Editing a nanobody against Immunity protein 35

The target is Immunity protein 35 from Streptosporangium subroseum.

Target sequence: MMIEARRAEYMRVIEIRATGCEGHAIVVSEYDWYGFLANIKGDLYEPHFGSDDRVFVTIGRGTLSSVETDPESWQFFVSAVKATLFDNLPEPLESWQNARTLKELGQQRMRRLWRAPDTR

Starting nanobody, numbered sequentially along the chain: QVQLVESGGGLVQPGGSLRLSCAASRSLDDIYITGWYRQAPGKERESVASHNSNGDTYYADSVKGRFTISRDNAKNTVYLQMNSLKPEDTAVYYCTTVERLTRRFSWGQGTQVTVSS

Here is the predicted structure of the unmutated complex.
Amino acid sequence: MMIEARRAEYMRVIEIRATGCEGHAIVVSEYDWYGFLANIKGDLYEPHFGSDDRVFVTIGRGTLSSVETDPESWQFFVSAVKATLFDNLPEPLESWQNARTLKELGQQRMRRLWRAPDTR
Amino acid sequence: QVQLVESGGGLVQPGGSLRLSCAASRSLDDIYITGWYRQAPGKERESVASHNSNGDTYYADSVKGRFTISRDNAKNTVYLQMNSLKPEDTAVYYCTTVERLTRRFSWGQGTQVTVSS
């Protein structure tokens, strides 16, 4: 399950999820997001490795929320971060971006799957 | 779950001022981000202002220099001071929060601001 991220329209934040886990996105400030990317680029970030090939990614301090993925998808995400694929997320978007190249998905429409705030 | 109660909206002439208030049901120390967004009829939602736990503030370009987000921790209240209001500021304004521990997003019912001659 690959890690996906996008800028939200309703607040100046980044939403992060694993593919196939719609409605379970976690919210991260831009400050914590870019700090997280910098720590990955510097080899200063380690996720929590659980049993049964589970990987838990926590961004920022003081939270119990995490993105659950697998070791292969985590390694792929790390490589994509170091290749700067997440440095300039467009503002604002309905679509999710992930580490898989847009060339591989460029002729396929990504599903529009994200949790919108309940405005009424 | 944080409950948010907004107040302070109304009808005001161009160039006027309003202060929106948002009372939170929990301590603001338990909040990761506070913010305001607005939506006018037929338009997309727009983030107006936000304040996160590291002290950073954001303002939309359309409101910079006119709007100020602030908080009163003793009252668990977030404010949006809106000065030099323009007809383009007419919208429903929503207070929003993200809880620090759970990263849970919450918002209020919205308050109408109408700027008209």

All structures and outcomes here are computed rather than measured, with each effect judged by comparing predicted interfaces.

Round 1. The edit is L101P in the binder's CDR3 loop, where leucine rests against target T63 and L64 and hydrogen-bonds to both through its backbone. True or false: this variant is predicted to outperform the starting design.

Prediction: False, it underperforms, and the starting design remains the current lead. No reliable binding pose emerges. Proline lacks a backbone NH and restricts the chain, which probably disrupts the pairing with the target's loop.

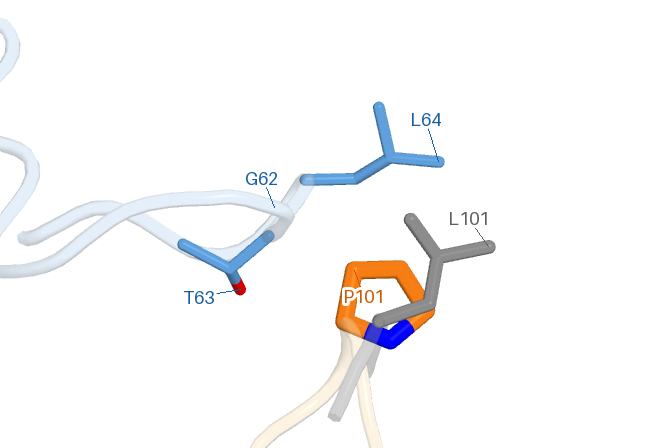
L101P beside target G62, T63 and L64, with the old side chain gray, the new one orange and target residues blue. Dashes in these pictures mark polar contacts in a single prediction; the text counts only contacts that most of the models share.

Round 2. F105L changes a CDR3 phenylalanine that lies against target Y10 and M11. Should it go forward into affinity maturation?

Prediction: Yes; it seems to boost binding, and this becomes the current lead. Leucine keeps only the Y10 contact, while binder R103 now bonds to the backbone of target V27 through its own backbone. A smaller hydrophobic side chain may let CDR3 settle more comfortably.

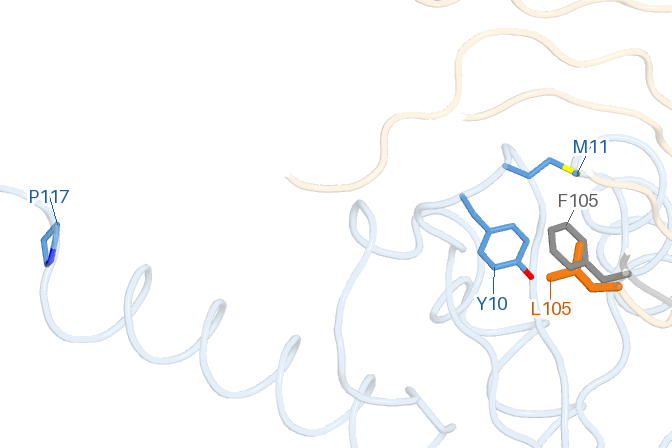
F105L with target Y10, M11 and P117.

Round 3. Y32R comes with T96L. In CDR1, Y32 touches target V28, S29 and D32 and hydrogen-bonds to the latter two, while T96 in CDR3 touches target M11. Hypothetically, would the pair make binding worse or better?

Prediction: Far worse, with no dependable pose. Arginine may not reproduce the tyrosine's fit, or leucine may crowd target M11, but this round cannot separate the two.

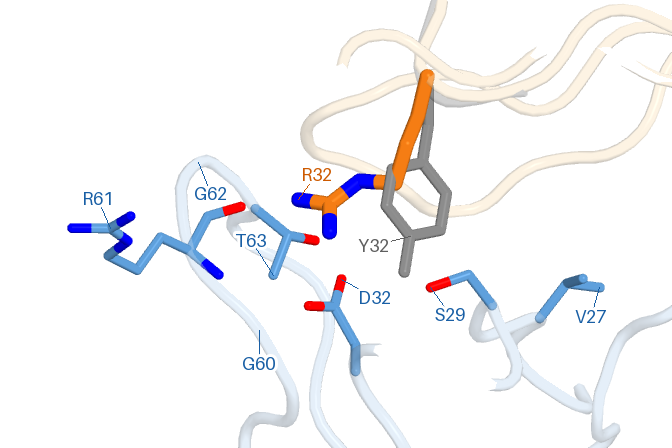
Y32R near target V27, S29, D32 and G60 to T63.

Round 4. N54D puts a negative charge in CDR2, where asparagine leans on target Y31. True or false: the variant is expected to bind better than the current lead.

Prediction: False, it does worse, and its placement is uncertain. The side chains are alike in size, so charge is a possible cause, though there are no contacts to confirm it.

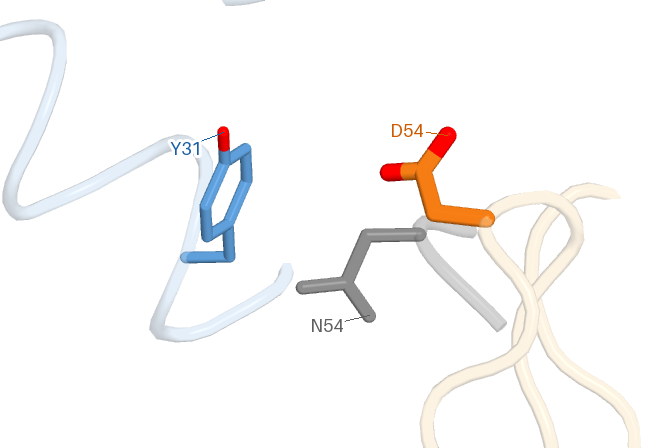
N54D next to target Y31.

Round 5. S50T adds a methyl group to a CDR2 serine that only grazes target M11. Should it be carried forward?

Prediction: Yes; binding appears to improve, and S50T joins F105L in the current lead. Threonine sits against target M11 and R12 and hydrogen-bonds to the R12 backbone. The methyl probably fills a small gap and helps orient the hydroxyl.

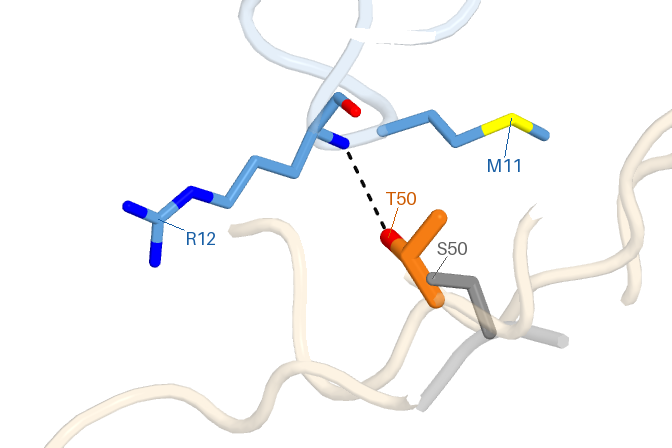
S50T with target M11 and R12.

Round 6. R103G removes a CDR3 side chain that touches target I26, T63 and S65 and hydrogen-bonds to the backbone of target I59 and R61. Would that make binding worse or better?

Prediction: Worse. Glycine makes only a backbone bond with target V27. Binder Y32 and I33 gain contacts, while N54, V98 and L101 lose some. Lost packing and a floppier loop probably outweigh the gains.

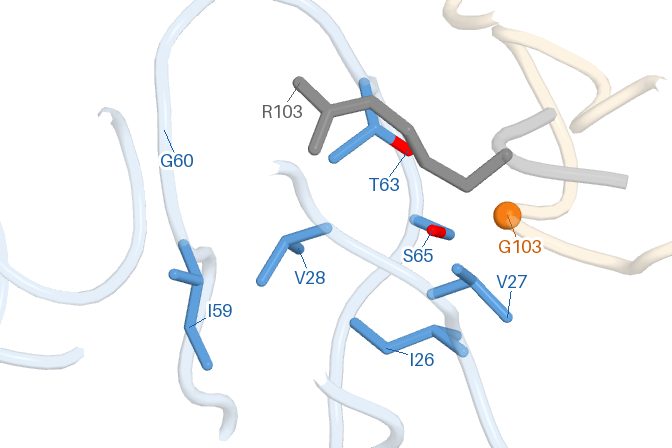
R103G among target I26, V27, I59, T63 and S65.

Round 7. N54D returns, now on the lead carrying T50, where N54 still touches target Y31. True or false: it is predicted to beat the current lead.

Prediction: False, the two roughly tie, and the lead keeps N54. Aspartate holds the Y31 contact but sits near the like charge of target D32, while binder S47 gains contact with target Y10. These effects may cancel, and the contrast with round 4 suggests that an edit's cost can depend on its background.

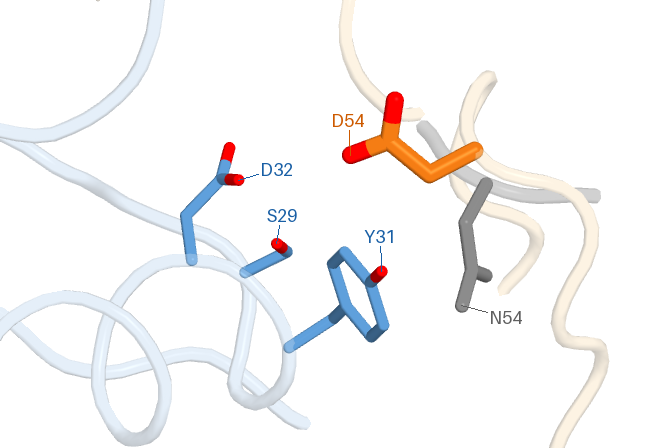
N54D with target S29, Y31 and D32.

Round 8. N54F puts an aromatic ring in place of the same asparagine beside target Y31. Should it go into affinity maturation?

Prediction: No; it seems to undermine binding severely, and no convincing pose is found. A neighbouring tyrosine does not guarantee ring stacking, and phenylalanine may simply be too bulky here.

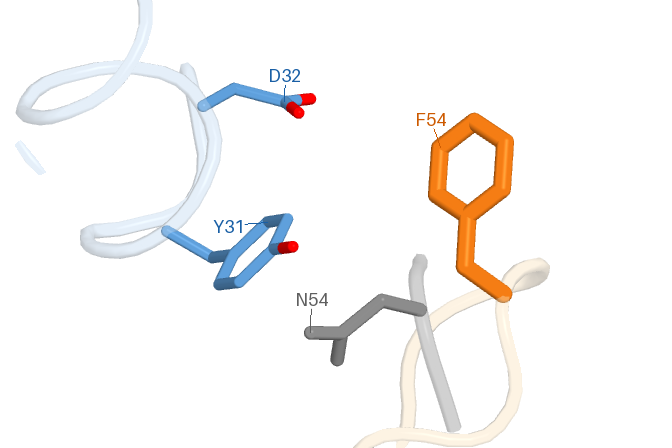
N54F with target Y31 and D32.

Round 9. Y32H alters the CDR1 tyrosine, which in the current lead touches target V28 and hydrogen-bonds to target D32 and to both the side chain and backbone of S29. Hypothetically, is binding worse or better with histidine?

Prediction: Far worse, and the binder cannot be placed reliably. Histidine is aromatic and can hydrogen-bond, but it is probably too short to reach the same partners.

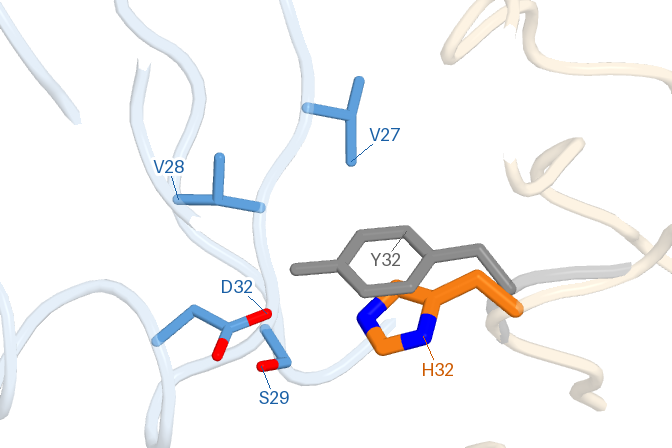
Y32H with target V27, V28, S29 and D32.

Round 10. R103Y replaces the CDR3 arginine that lies along target I26, T63 and S65 and bonds to the backbone of target I59 and R61. True or false: tyrosine gives stronger modelled binding than the current lead.

Prediction: False, it falls far behind, without a trustworthy pose. A broad, rigid ring may not fit where a flexible arginine can bend into place.

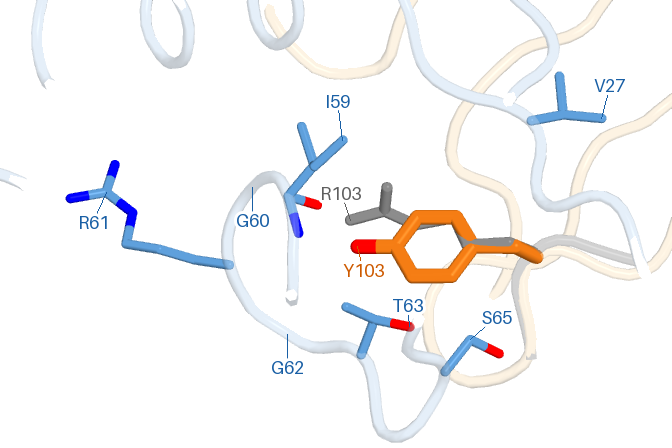
R103Y near target V27, I59 to T63 and S65.

Round 11. Y32I is paired with L101R. Binder Y32 engages target V28, S29 and D32, and the backbone of binder L101 bonds to target T63 and L64. Should these edits go forward?

Prediction: No; together they seem to weaken binding greatly, leaving the pose unresolved. Losing the tyrosine's hydrogen bonds is a plausible cause, but the pair alone does not show which edit is responsible.

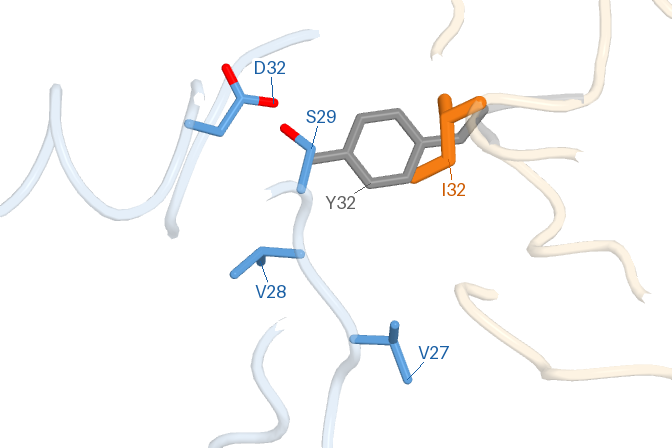
Y32I with target V27, V28, S29 and D32.

Round 12. Y32I now comes alone, replacing the side chain that meets target V28, S29 and D32. Would it leave binding worse or better?

Prediction: Far worse, again with no settled pose. This edit is enough for a large loss, so the effect of L101R stays unknown. Branched, nonpolar isoleucine probably matches neither the ring's shape nor its polar tip.

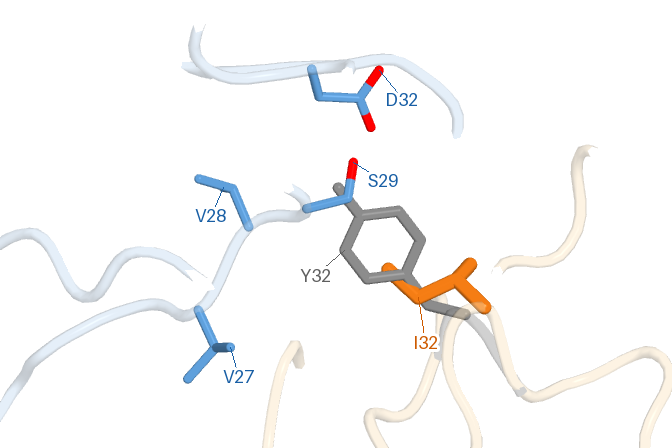
Y32I beside target V27, V28, S29 and D32.

Round 13. N52Q lengthens a CDR2 residue that just brushes target S29, and V98N changes a CDR3 valine nestled against target M11 and V27. True or false: the double variant is expected to outperform the current lead.

Prediction: False, it does far worse, and no clear pose forms. A polar amide may suit that hydrophobic patch poorly, or glutamine may crowd target S29; neither edit is tested alone.

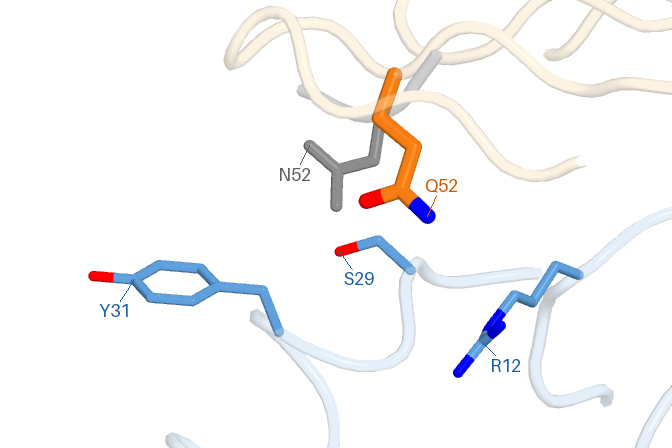
N52Q with target R12, S29 and Y31.

Round 14. T50Y enlarges the CDR2 threonine that touches target M11 and R12 and bonds to the R12 backbone. Should it be taken into affinity maturation?

Prediction: No; it seems to reduce binding. Tyrosine still touches R12 but gives up M11 and the hydrogen bond. Binder R45 also loses its salt bridge to target E9, and binder R103 its contact with target S65. Since threonine beats both serine and tyrosine, the site probably has room for only a little bulk.

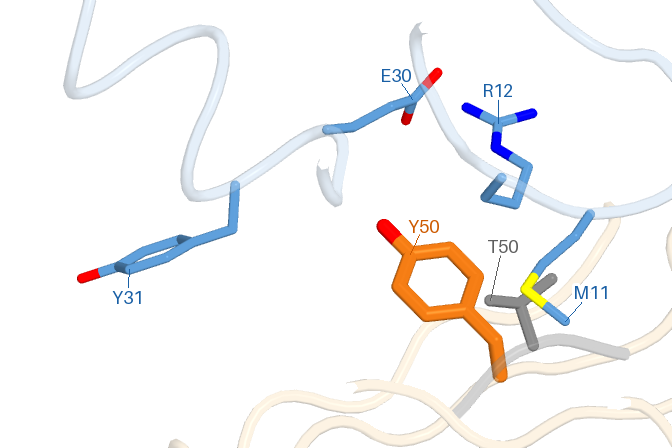
T50Y with target M11, R12, E30 and Y31.

Round 15. Y32F removes just the hydroxyl from the CDR1 tyrosine that touches target V28 and bonds to target S29 and D32. Hypothetically, would binding be worse or better?

Prediction: Far worse, with no credible pose. Because the ring is retained, this is the clearest sign that the hydroxyl's hydrogen bonds help anchor the modelled interface.

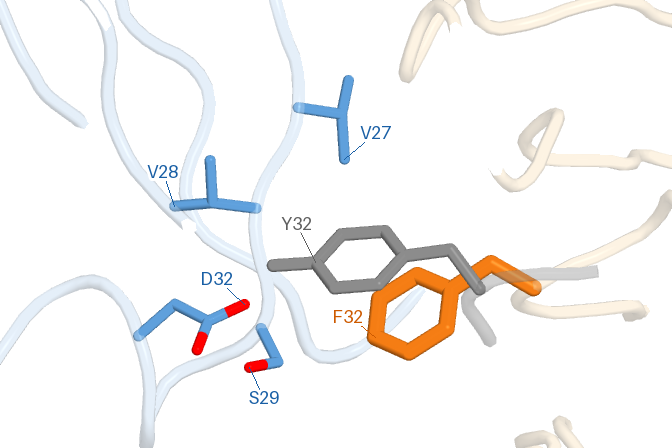
Y32F with target V27, V28, S29 and D32.

Round 16. T102K and R103N change neighbours in CDR3. The T102 backbone bonds to target S65, while R103 touches target I26, T63 and S65 and bonds to the backbone of I59 and R61. True or false: the pair is predicted to outdo the current lead.

Prediction: True, and both edits enter the current lead. K102 only skims target S65, while N103 lies against target I26 and V27 and hydrogen-bonds to the V27 backbone. Binder I33 gains contact with target V28, and the backbone of binder R100 bonds to target T63. Asparagine may supply packing that glycine lacks without tyrosine's bulk, but the credit cannot be assigned to either edit.

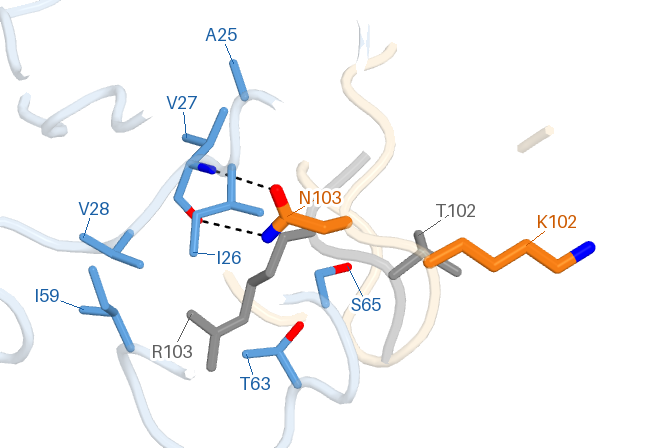
T102K and R103N near target A25 to V28, I59, T63 and S65.

Round 17. N52P places proline in CDR2, where asparagine now rests against target S29. Should it go forward?

Prediction: Yes; it seems to strengthen binding, and the current lead takes it on. Proline touches the same S29, so the contacts do not explain the gain. It may stiffen CDR2 in a useful shape.

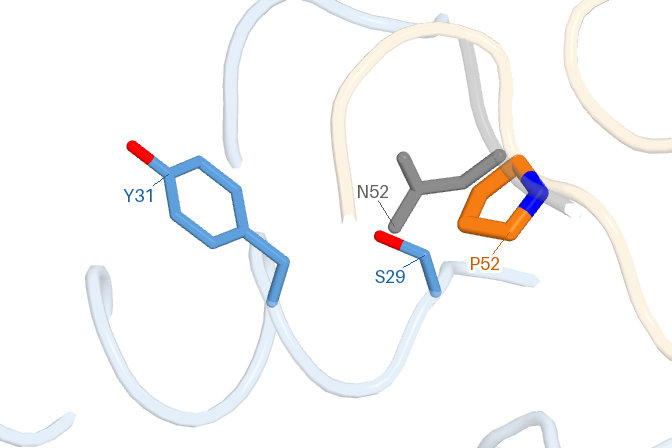
N52P with target S29 and Y31.

Round 18. E99F swaps a CDR3 glutamate, in marginal contact with target T63, for an aromatic residue. Would this make binding worse or better?

Prediction: Worse, so E99 stays. Phenylalanine finds no lasting partner. Binder R100 and N103 gain contacts with target G62 and S65, respectively, but binder Y32 loses its packing against target D32, and binder R45 and S47 lose their bonds to target E9. The edit may act indirectly, by shifting how the binder sits.

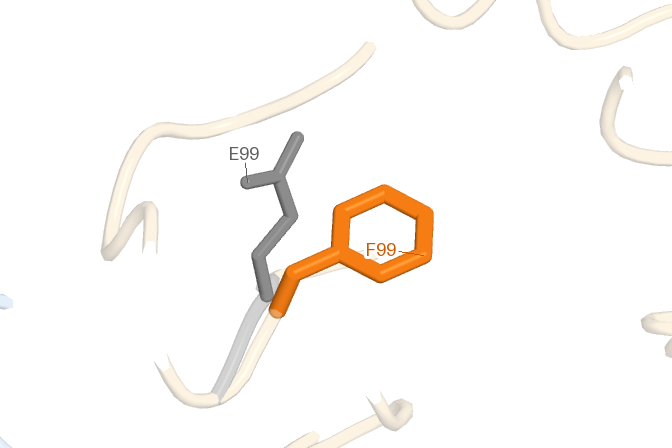
E99F, with no target residue near enough to be drawn.

The best design comes from round 17 and carries S50T, N52P, T102K, R103N and F105L. It is predicted to bind far better than the starting design, with a confidently modelled interface.

Final sequence: QVQLVESGGGLVQPGGSLRLSCAASRSLDDIYITGWYRQAPGKERESVATHPSNGDTYYADSVKGRFTISRDNAKNTVYLQMNSLKPEDTAVYYCTTVERLKNRLSWGQGTQVTVSS

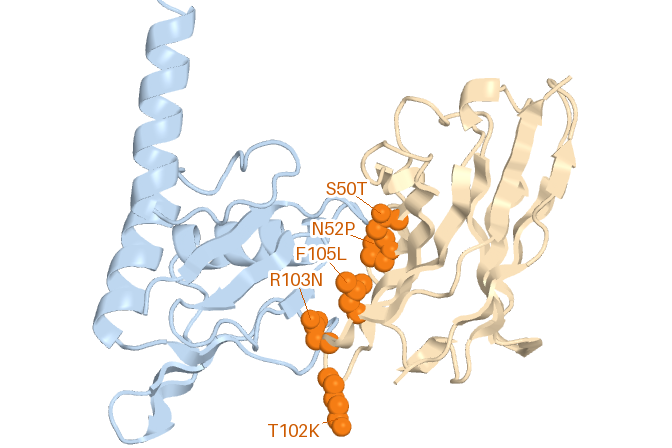
The whole final complex, with the target pale blue, the binder pale orange and side chains that differ from the start as orange spheres.

What does this target want from a binder? The predictions favor tyrosine at binder position 32 above all, with its ring against target V28 and hydrogen bonds to target S29 and D32. In CDR2 they favor a small, hydroxyl-bearing threonine at 50 against target M11 and R12, proline at 52, and a compact, neutral asparagine at 54, which in the final model bonds to target D32. Binder I33, Y37, R45, S47 and Y58 also engage the target's E9 to V13 stretch, though none is tested by an edit.

In CDR3 the predictions favor a backbone at 100 to 102 that can hydrogen-bond with target T63 to S65, the pair K102 and N103, with the latter against target I26 and V27, and leucine over phenylalanine at 105. Binder T96 and V98 cover target M11 and V27, but they are changed only in pairs, so their needs are less certain.

The predictions argue against replacing binder Y32, even with phenylalanine, and against proline at 101, glycine at 103, and the large aromatic side chains tried at 50, 54, 99 and 103. A negative charge at 54 is at best neutral for predicted binding.